# Nanobody edits against an antitoxin domain protein from Castellaniella

The target is the antitoxin Xre/MbcA/ParS toxin-binding domain-containing protein from Castellaniella.

Target sequence: MNEYMALESVDIIDVVRMGVPALAIDDLARGMGVPSARLITWMGWPVAAIERKIRARSALSKAAGGQVFLLIQLISQIQQMVNESGNPDGFDAAAWLGNWLTELNPALGCVSPGEYMDTAAGFSLLSDTLARMQSGAYV

Starting nanobody, numbered sequentially along its chain: QVQLVESGGGLVQSGDSLRLSCTASGRVSSISYIGWYRQAPGKRRELVADISSDGSTNYADSVKGRFTISRDNTKDTVYLQMNSLKPEDTAVYYCNALVRFSLRRYWGKGTQVTVSS

Predicted complex (target, then binder):
Amino acid sequence: MNEYMALESVDIIDVVRMGVPALAIDDLARGMGVPSARLITWMGWPVAAIERKIRARSALSKAAGGQVFLLIQLISQIQQMVNESGNPDGFDAAAWLGNWLTELNPALGCVSPGEYMDTAAGFSLLSDTLARMQSGAYV
Amino acid sequence: QVQLVESGGGLVQSGDSLRLSCTASGRVSSISYIGWYRQAPGKRRELVADISSDGSTNYADSVKGRFTISRDNTKDTVYLQMNSLKPEDTAVYYCNALVRFSLRRYWGKGTQVTVSS
Repeated sequence: MNEYMALESVDIIDVVRMGVPALAIDDLARGMGVPSARLITWMGWPVAAIERKIRARSALSKAAGGQVFLLIQLISQIQQMVNESGNPDGFDAAAWLGNWLTELNPALGCVSPGEYMDTAAGFSLLSDTLARMQSGAYV
Repeated sequence: QVQLVESGGGLVQSGDSLRLSCTASGRVSSISYIGWYRQAPGKRRELVADISSDGSTNYADSVKGRFTISRDNTKDTVYLQMNSLKPEDTAVYYCNALVRFSLRRYWGKGTQVTVSS
């Protein structure tokens, strides 16, 4: 079972009412094996302001919350790709993504993929890049 | 898919201690943070304390030094030890869990704590 699947519709009401918790950033960074400050910087957010929201357990803005959803969807995409094409036992999609985002990528002009997480178009590029990697593995 | 059951609330006098328990069931291995919020009449629900799956704790400023959160990993239970209770601590105390990566929060039904002067 893919534990990173997109939010189920029954719980979306709670997320809408409370907003995406800033604590989710700390949780994601831990799962990805990257410092929270780096994840915040990649998302294009002011580090000190977001860290205050995390400590206060407050909600993110609608726009920042949307970027968190996109990141979770990217993790889910990776887990799904492994579930469909291999042995998912022991695979950690969040940790894999954390490493992949950090390293320079020739297909992206030798920048780290994390630099594209500040816009929805950037997330689309990352999703497409990952999909092409799977397709190339089958060729 | 996570259920939370609180216990241990009650009526006590100022200066007394009380211990709340929250037992989690269902997909408990997916919980990344678990802890306590409280809501006094006419006020917004506020954080009291929580503990991460790694054991890191966080406290609201109003309870630091008086309240202690702890976890029994073998019983899937989180405890809130409340010392030096004040009338201002009177509230319904809710257990809350954040599930890893799903952005879902699960809430218990709440337990009443009343501190008389």

Every structure and binding effect described here is predicted by computation, and none is measured.

Round 1. L98E+S102K, both in CDR3, is predicted to be severely damaging, and the variant cannot be placed reliably on the target. In the parent, here the starting nanobody, L98 rests against target L23, while S102 has no stable partner. Putting a carboxylate beside a leucine may be costly, although the added lysine could also be responsible.

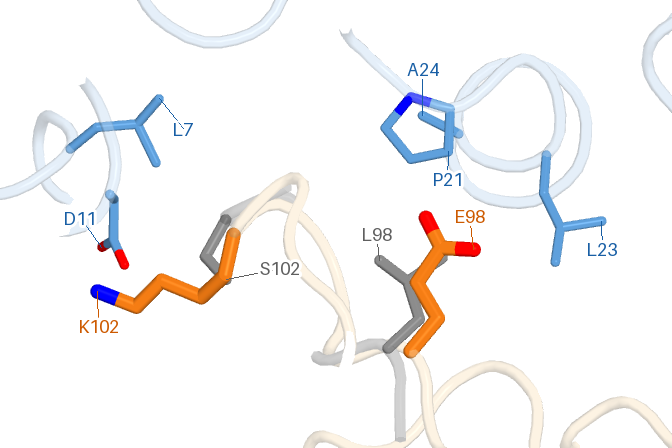
L98E+S102K near target L7, D11, P21 and L23, with old side chains in gray, new ones in orange and target residues in blue. In every panel, a dashed line is a polar contact in that particular model; the text follows the consensus of the predictions, so the two can differ.

Round 2. D54G+R104L is predicted to be tolerated, scoring about level with the parent, which is kept. In CDR2, glycine gives up the salt bridge from D54 to target R30. In CDR3, leucine trades the salt bridge from R104 to target D11 for packing against target L7, D11 and V15. Either neither bridge is essential, or the new nonpolar contact offsets their loss.

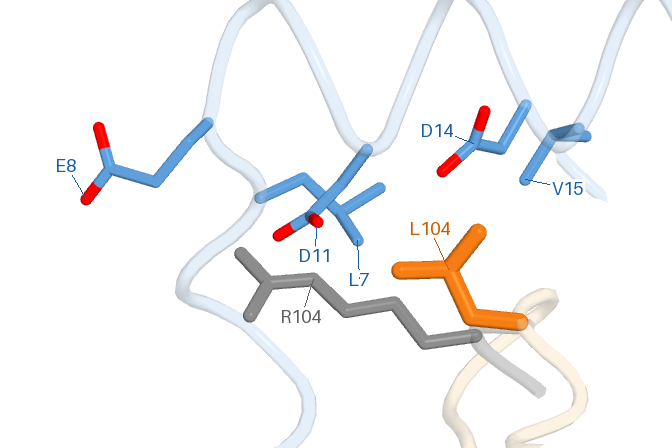
R104L beside target L7, D11 and V15.

Round 3. Y33W+D50R scores far below the parent and yields no dependable binding mode. The parent's Y33, in CDR1, lies against target L23 and hydrogen-bonds to target D26 and R30; tryptophan is larger and lacks the hydroxyl. D50, in CDR2, forms a salt bridge with target R57, which an arginine would be expected to repel. Either change could account for the decline.

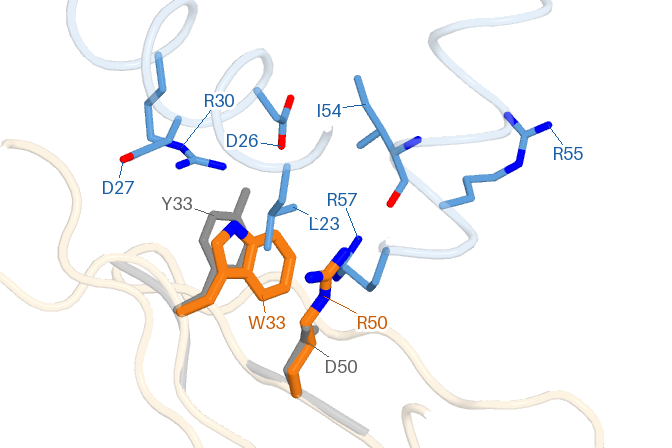
Y33W+D50R laid onto the parent's pose, near target L23, D26, R30 and R57.

Round 4. The CDR3 pair R100L+F101L is predicted to be strongly damaging, leaving the nanobody's placement uncertain. R100 only grazes the target in the parent, but F101 nestles among target Y4, L28, G31 and A94, and its backbone hydrogen-bonds to target D27. The lost ring is the likelier cause, since leucine preserves nonpolar character without the broad, flat face.

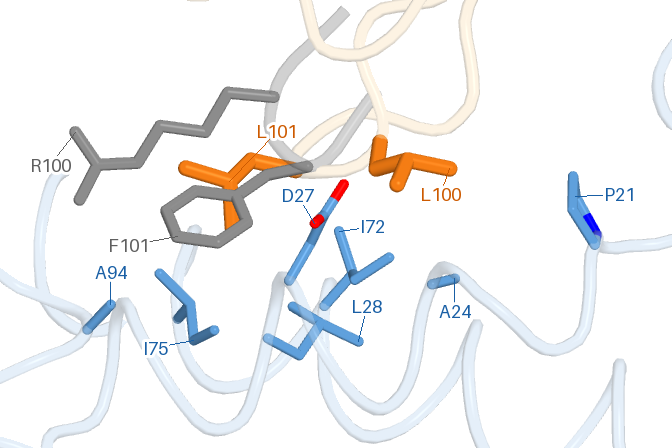
R100L+F101L with target A24, D27, L28 and A94.

Round 5. With R100F+R105E, the design scores far below the parent and has no trustworthy pose. The parent's R100 sits loosely by target E3, Y4 and D27, and R105 leans on target P21. Together these CDR3 edits remove two positive charges and add a negative one. That plausibly suits this acid-rich face poorly, though neither arginine forms a salt bridge in the parent.

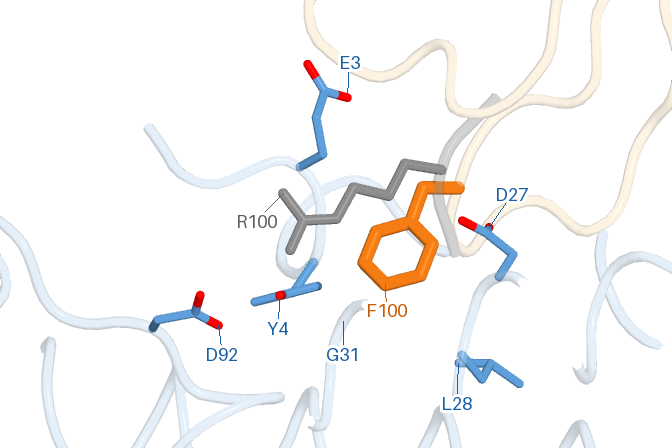
R100F near target E3, Y4 and D27.

Round 6. D50S+V99L is predicted to be severely damaging, and no convincing complex emerges. Serine cannot reproduce the salt bridge from D50 to target R57, while V99, in CDR3, has only a glancing contact with target D27 to lose. As in round 3, the decline accompanies loss of the acid at position 50, though the larger leucine might also disturb the loop.

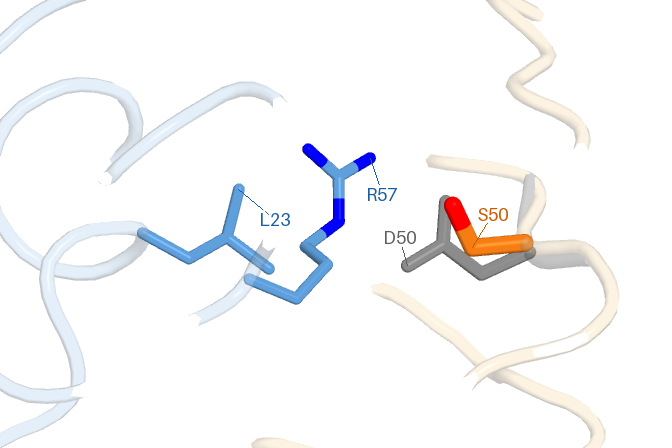
D50S laid onto the parent's pose, beside target L23 and R57.

Round 7. R27S+D50E scores about the same as the parent, so it is predicted to be tolerated but is not carried forward. Position 27, in CDR1, merely brushes the start of the target chain with either residue. E50 keeps the salt bridge to target R57. Nearby, the binder's Y33 exchanges its hydrogen bond to target D26 for packing on target D27, and binder N58 and L103 each lose a contact. Charge seems to matter more than length at position 50.

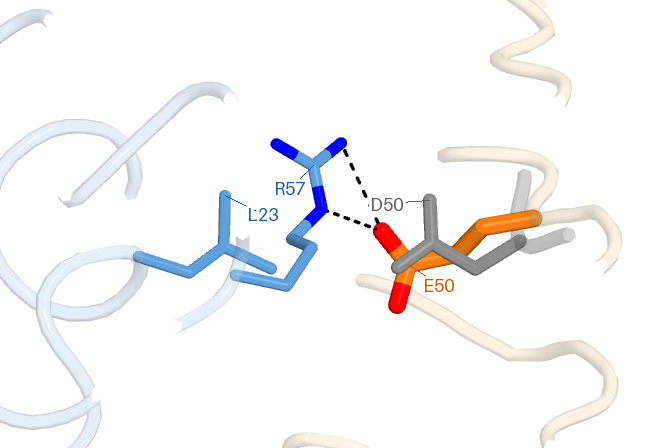
D50E alongside target L23 and R57.

Round 8. R27K+L103W is predicted to be damaging, and the variant's position on the target is unresolved. R27K conserves the charge at a peripheral site that has already accepted serine. L103, in CDR3, occupies a nonpolar patch formed by target L7, V20, F69 and I72. The double ring of tryptophan may fit that patch poorly, making it the more probable cause.

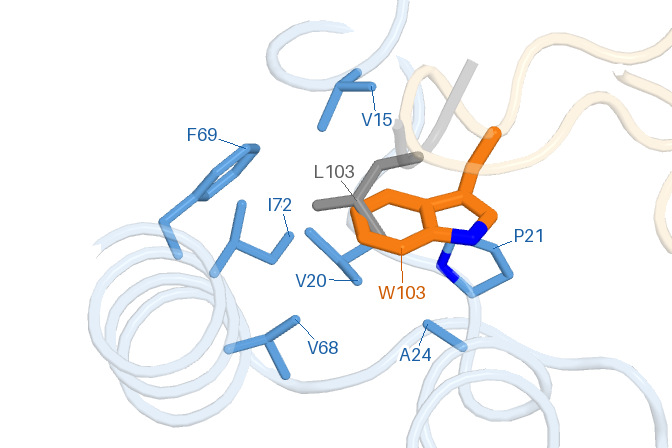
L103W among target V15, V20, F69 and I72.

Round 9. N58A+F101V scores far below the parent, with no reliable pose. In CDR2, the parent's N58 hydrogen-bonds to the backbone of target R55 and lies against target R57; alanine lacks its amide. Valine is probably too short to span the surface that F101 covers around target Y4 and L28. The result agrees with round 4 in suggesting a need for a ring at 101, although neither round isolates it.

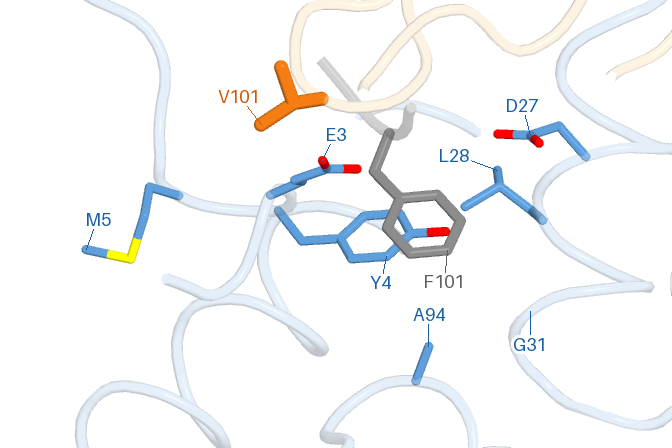
F101V near target Y4, L28, G31 and A94.

Round 10. D54E+N58E is predicted to be advantageous and becomes the parent. E54 retains the salt bridge to target R30 and, with its extra methylene, now also packs against that arginine. E58 gives up the hydrogen bond to the backbone of target R55 but stays against target R57, without forming a salt bridge. Closer packing and added negative charge near these arginines could each contribute.

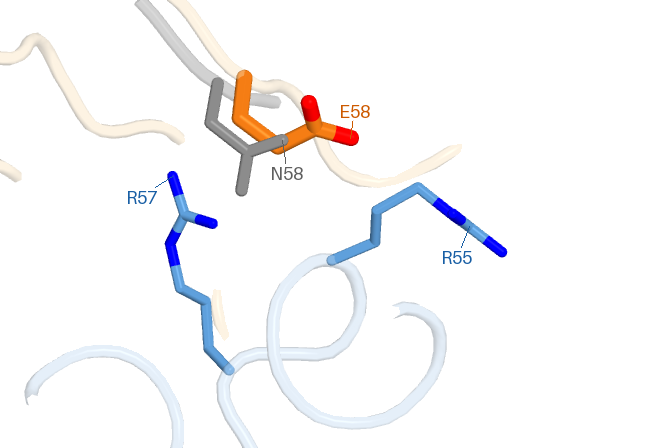
N58E beside target R55 and R57.

Round 11. L103Y+R105K scores above the parent and replaces it. L103 lies on target L7, V15, V20, F69 and I72. Y103 keeps only I72 of these, reaching instead to target A24, D27 and L28 and hydrogen-bonding to D27. K105 settles against target P21, which R105 only skims in the parent, and binder L98 gains contact with P21 too. The binder's S32 and F101 backbone lose their hydrogen bonds to target D27, and F101 leaves target G31. Tyrosine's combination of ring and hydroxyl plausibly suits this mixed nonpolar and acidic site, but the credit belongs to the pair.

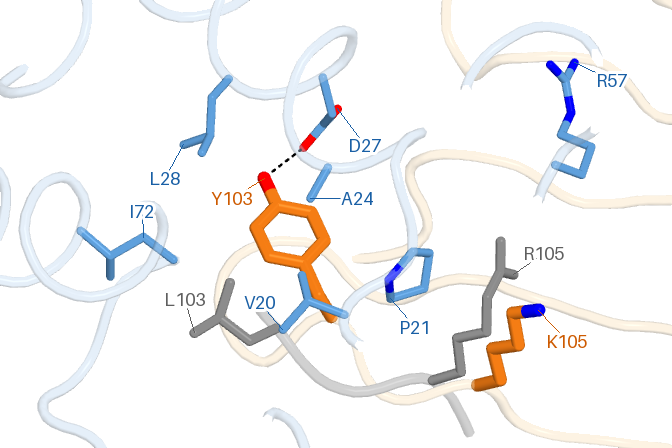
L103Y+R105K with target P21, A24, D27, L28 and I72.

Round 12. Y33S+Y103K is predicted to be severely damaging, and the complex is no longer modelled with confidence. Serine is probably too short to inherit the contacts of Y33 with target L23, D26 and R30. Lysine might pair with target D27, but offers no ring to set against target A24, L28 and I72. With both tyrosines removed at once, their contributions cannot be separated.

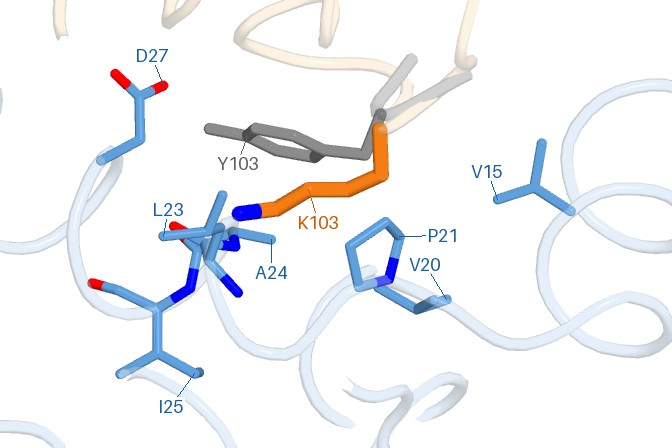
Y103K laid onto the parent's pose, near target V20, A24 and D27.

Round 13. Y103L+R104Y scores below the parent. Leucine returns to the nonpolar patch, touching target V15, V20, V68, F69 and I72, and abandons target A24, D27 and L28. Y104 packs on target V15 just as R104 does, but without the charge. The binder's S32 and F101 recover their hydrogen bonds to target D27, while L98 loses target P21. Restoring the older arrangement apparently does not make up for what is removed.

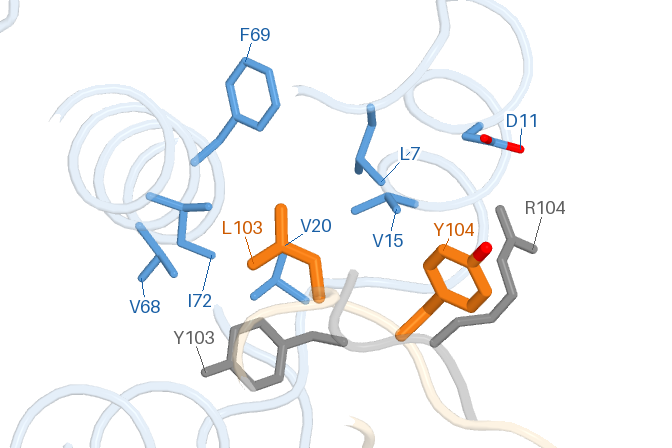
Y103L+R104Y among target V15, V20, F69 and I72.

Round 14. E58D+Y103L is predicted to be damaging. D58 forms a salt bridge with target R57, where E58 only packs. L103 again trades the tyrosine's contacts for target V20, F69 and I72; binder F101 regains target D27 and G31, and L98 loses target P21. A new salt bridge thus does not ensure a better design, and the edit shared with round 13 points toward the missing tyrosine.

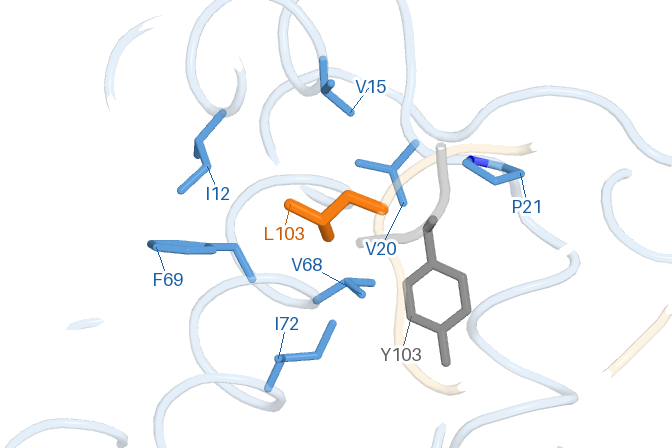
Y103L near target V20, F69 and I72.

Round 15. The variant E58W+S102W scores below the parent. W58 lies against target R57 and hydrogen-bonds to the backbone of target R55. W102 packs on target L7, F69 and I72, a patch the serine hardly reaches. Binder K105, however, loses target P21. These mostly enlarged contacts do not explain the decline; the lost negative charge at 58 or strain from the bulky rings may be involved.

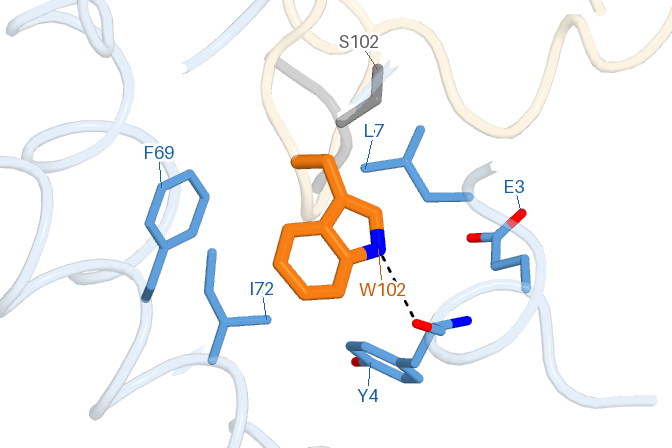
S102W against target L7, F69 and I72.

Round 16. S30D+Y33D, both in CDR1, is predicted to be strongly damaging. The binder's S30 lightly touches target E3, whereas D30 has no lasting partner. D33 still meets target L23 but loses the hydrogen bonds to target D26 and R30. The nanobody shifts, and its E54 loses the salt bridge to target R30. Repulsion between the new carboxylates and target E3, D26 and D27 is a reasonable explanation, along with loss of the ring.

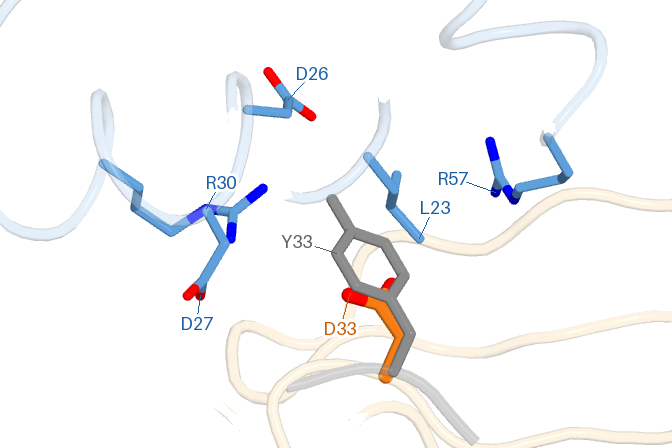
Y33D with target L23, D26, D27 and R30.

Round 17. F101Y+K105R is predicted to be advantageous and is adopted as the parent. Y101 packs against target E3, Y4 and L28, as F101 does, and R105, the starting residue restored, keeps the lysine's contact with target P21. These unchanged partners do not explain the gain. Both edits are conservative, preserving a ring at 101 and a positive charge at 105.

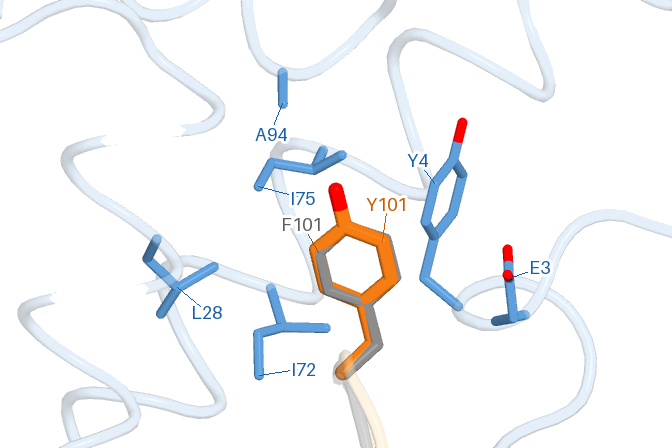
F101Y beside target E3, Y4 and L28.

Round 18. Y103L+R104H scores far below the parent. L103 moves to target V15, V20, F69 and I72, forfeiting the tyrosine's hydrogen bond to target D27. The parent's R104 forms a salt bridge with target D14 and touches V15; the shorter, largely neutral histidine only packs against target D11 and D14. Binder S32 regains its bond to target D27, but R100 loses a salt bridge to that residue, and L98 and R105 both leave target P21. The damage seems to spread across CDR3.

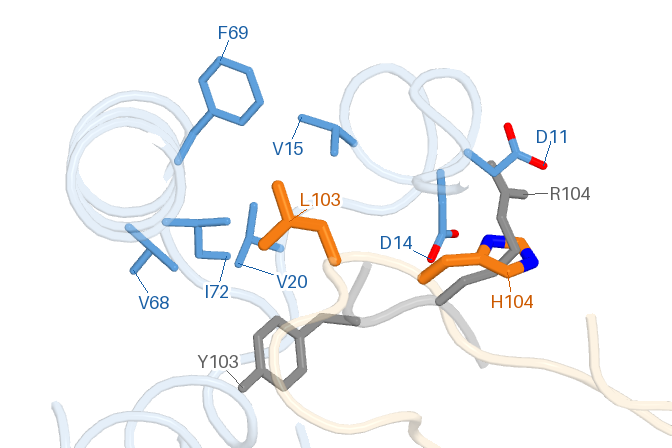
Y103L+R104H near target D11, D14, V15, V20 and F69.

The best design overall comes from round 17. It differs from the start by D54E+N58E+F101Y+L103Y, scores far above it, and has a confidently predicted interface.

Final sequence: QVQLVESGGGLVQSGDSLRLSCTASGRVSSISYIGWYRQAPGKRRELVADISSEGSTEYADSVKGRFTISRDNTKDTVYLQMNSLKPEDTAVYYCNALVRYSYRRYWGKGTQVTVSS

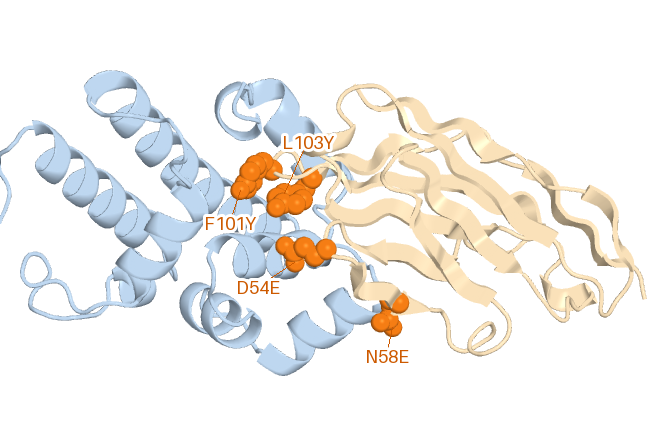
The final complex, with the target in pale blue, the binder in pale orange and side chains that differ from the start as orange spheres.

Against this target, the predictions favor three binder tyrosines: Y33 against target L23, D26 and R30; Y101 against target E3, Y4 and L28; and Y103 against target A24, L28 and I72, with a hydrogen bond to D27. Phenylalanine also serves at 101, and L98 adds nonpolar contact with target P21 and L23. Charge is best divided between the loops. In CDR2, an acid at 50 and glutamates at 54 and 58 meet target R57 and R30. In CDR3, R100 and R104 pair with target D27 and D14, while arginine or lysine at 105 rests on target P21.

The predictions disfavor variants that remove the acid at 50, replace Y33, put an aliphatic residue at 101, exchange Y103 for leucine or lysine, or add acids at 30, 98 or 105. Every variant that introduces tryptophan also scores below its parent. Because all edits come in pairs, these preferences are inferences, firmest where they recur, at binder positions 33, 50, 101 and 103.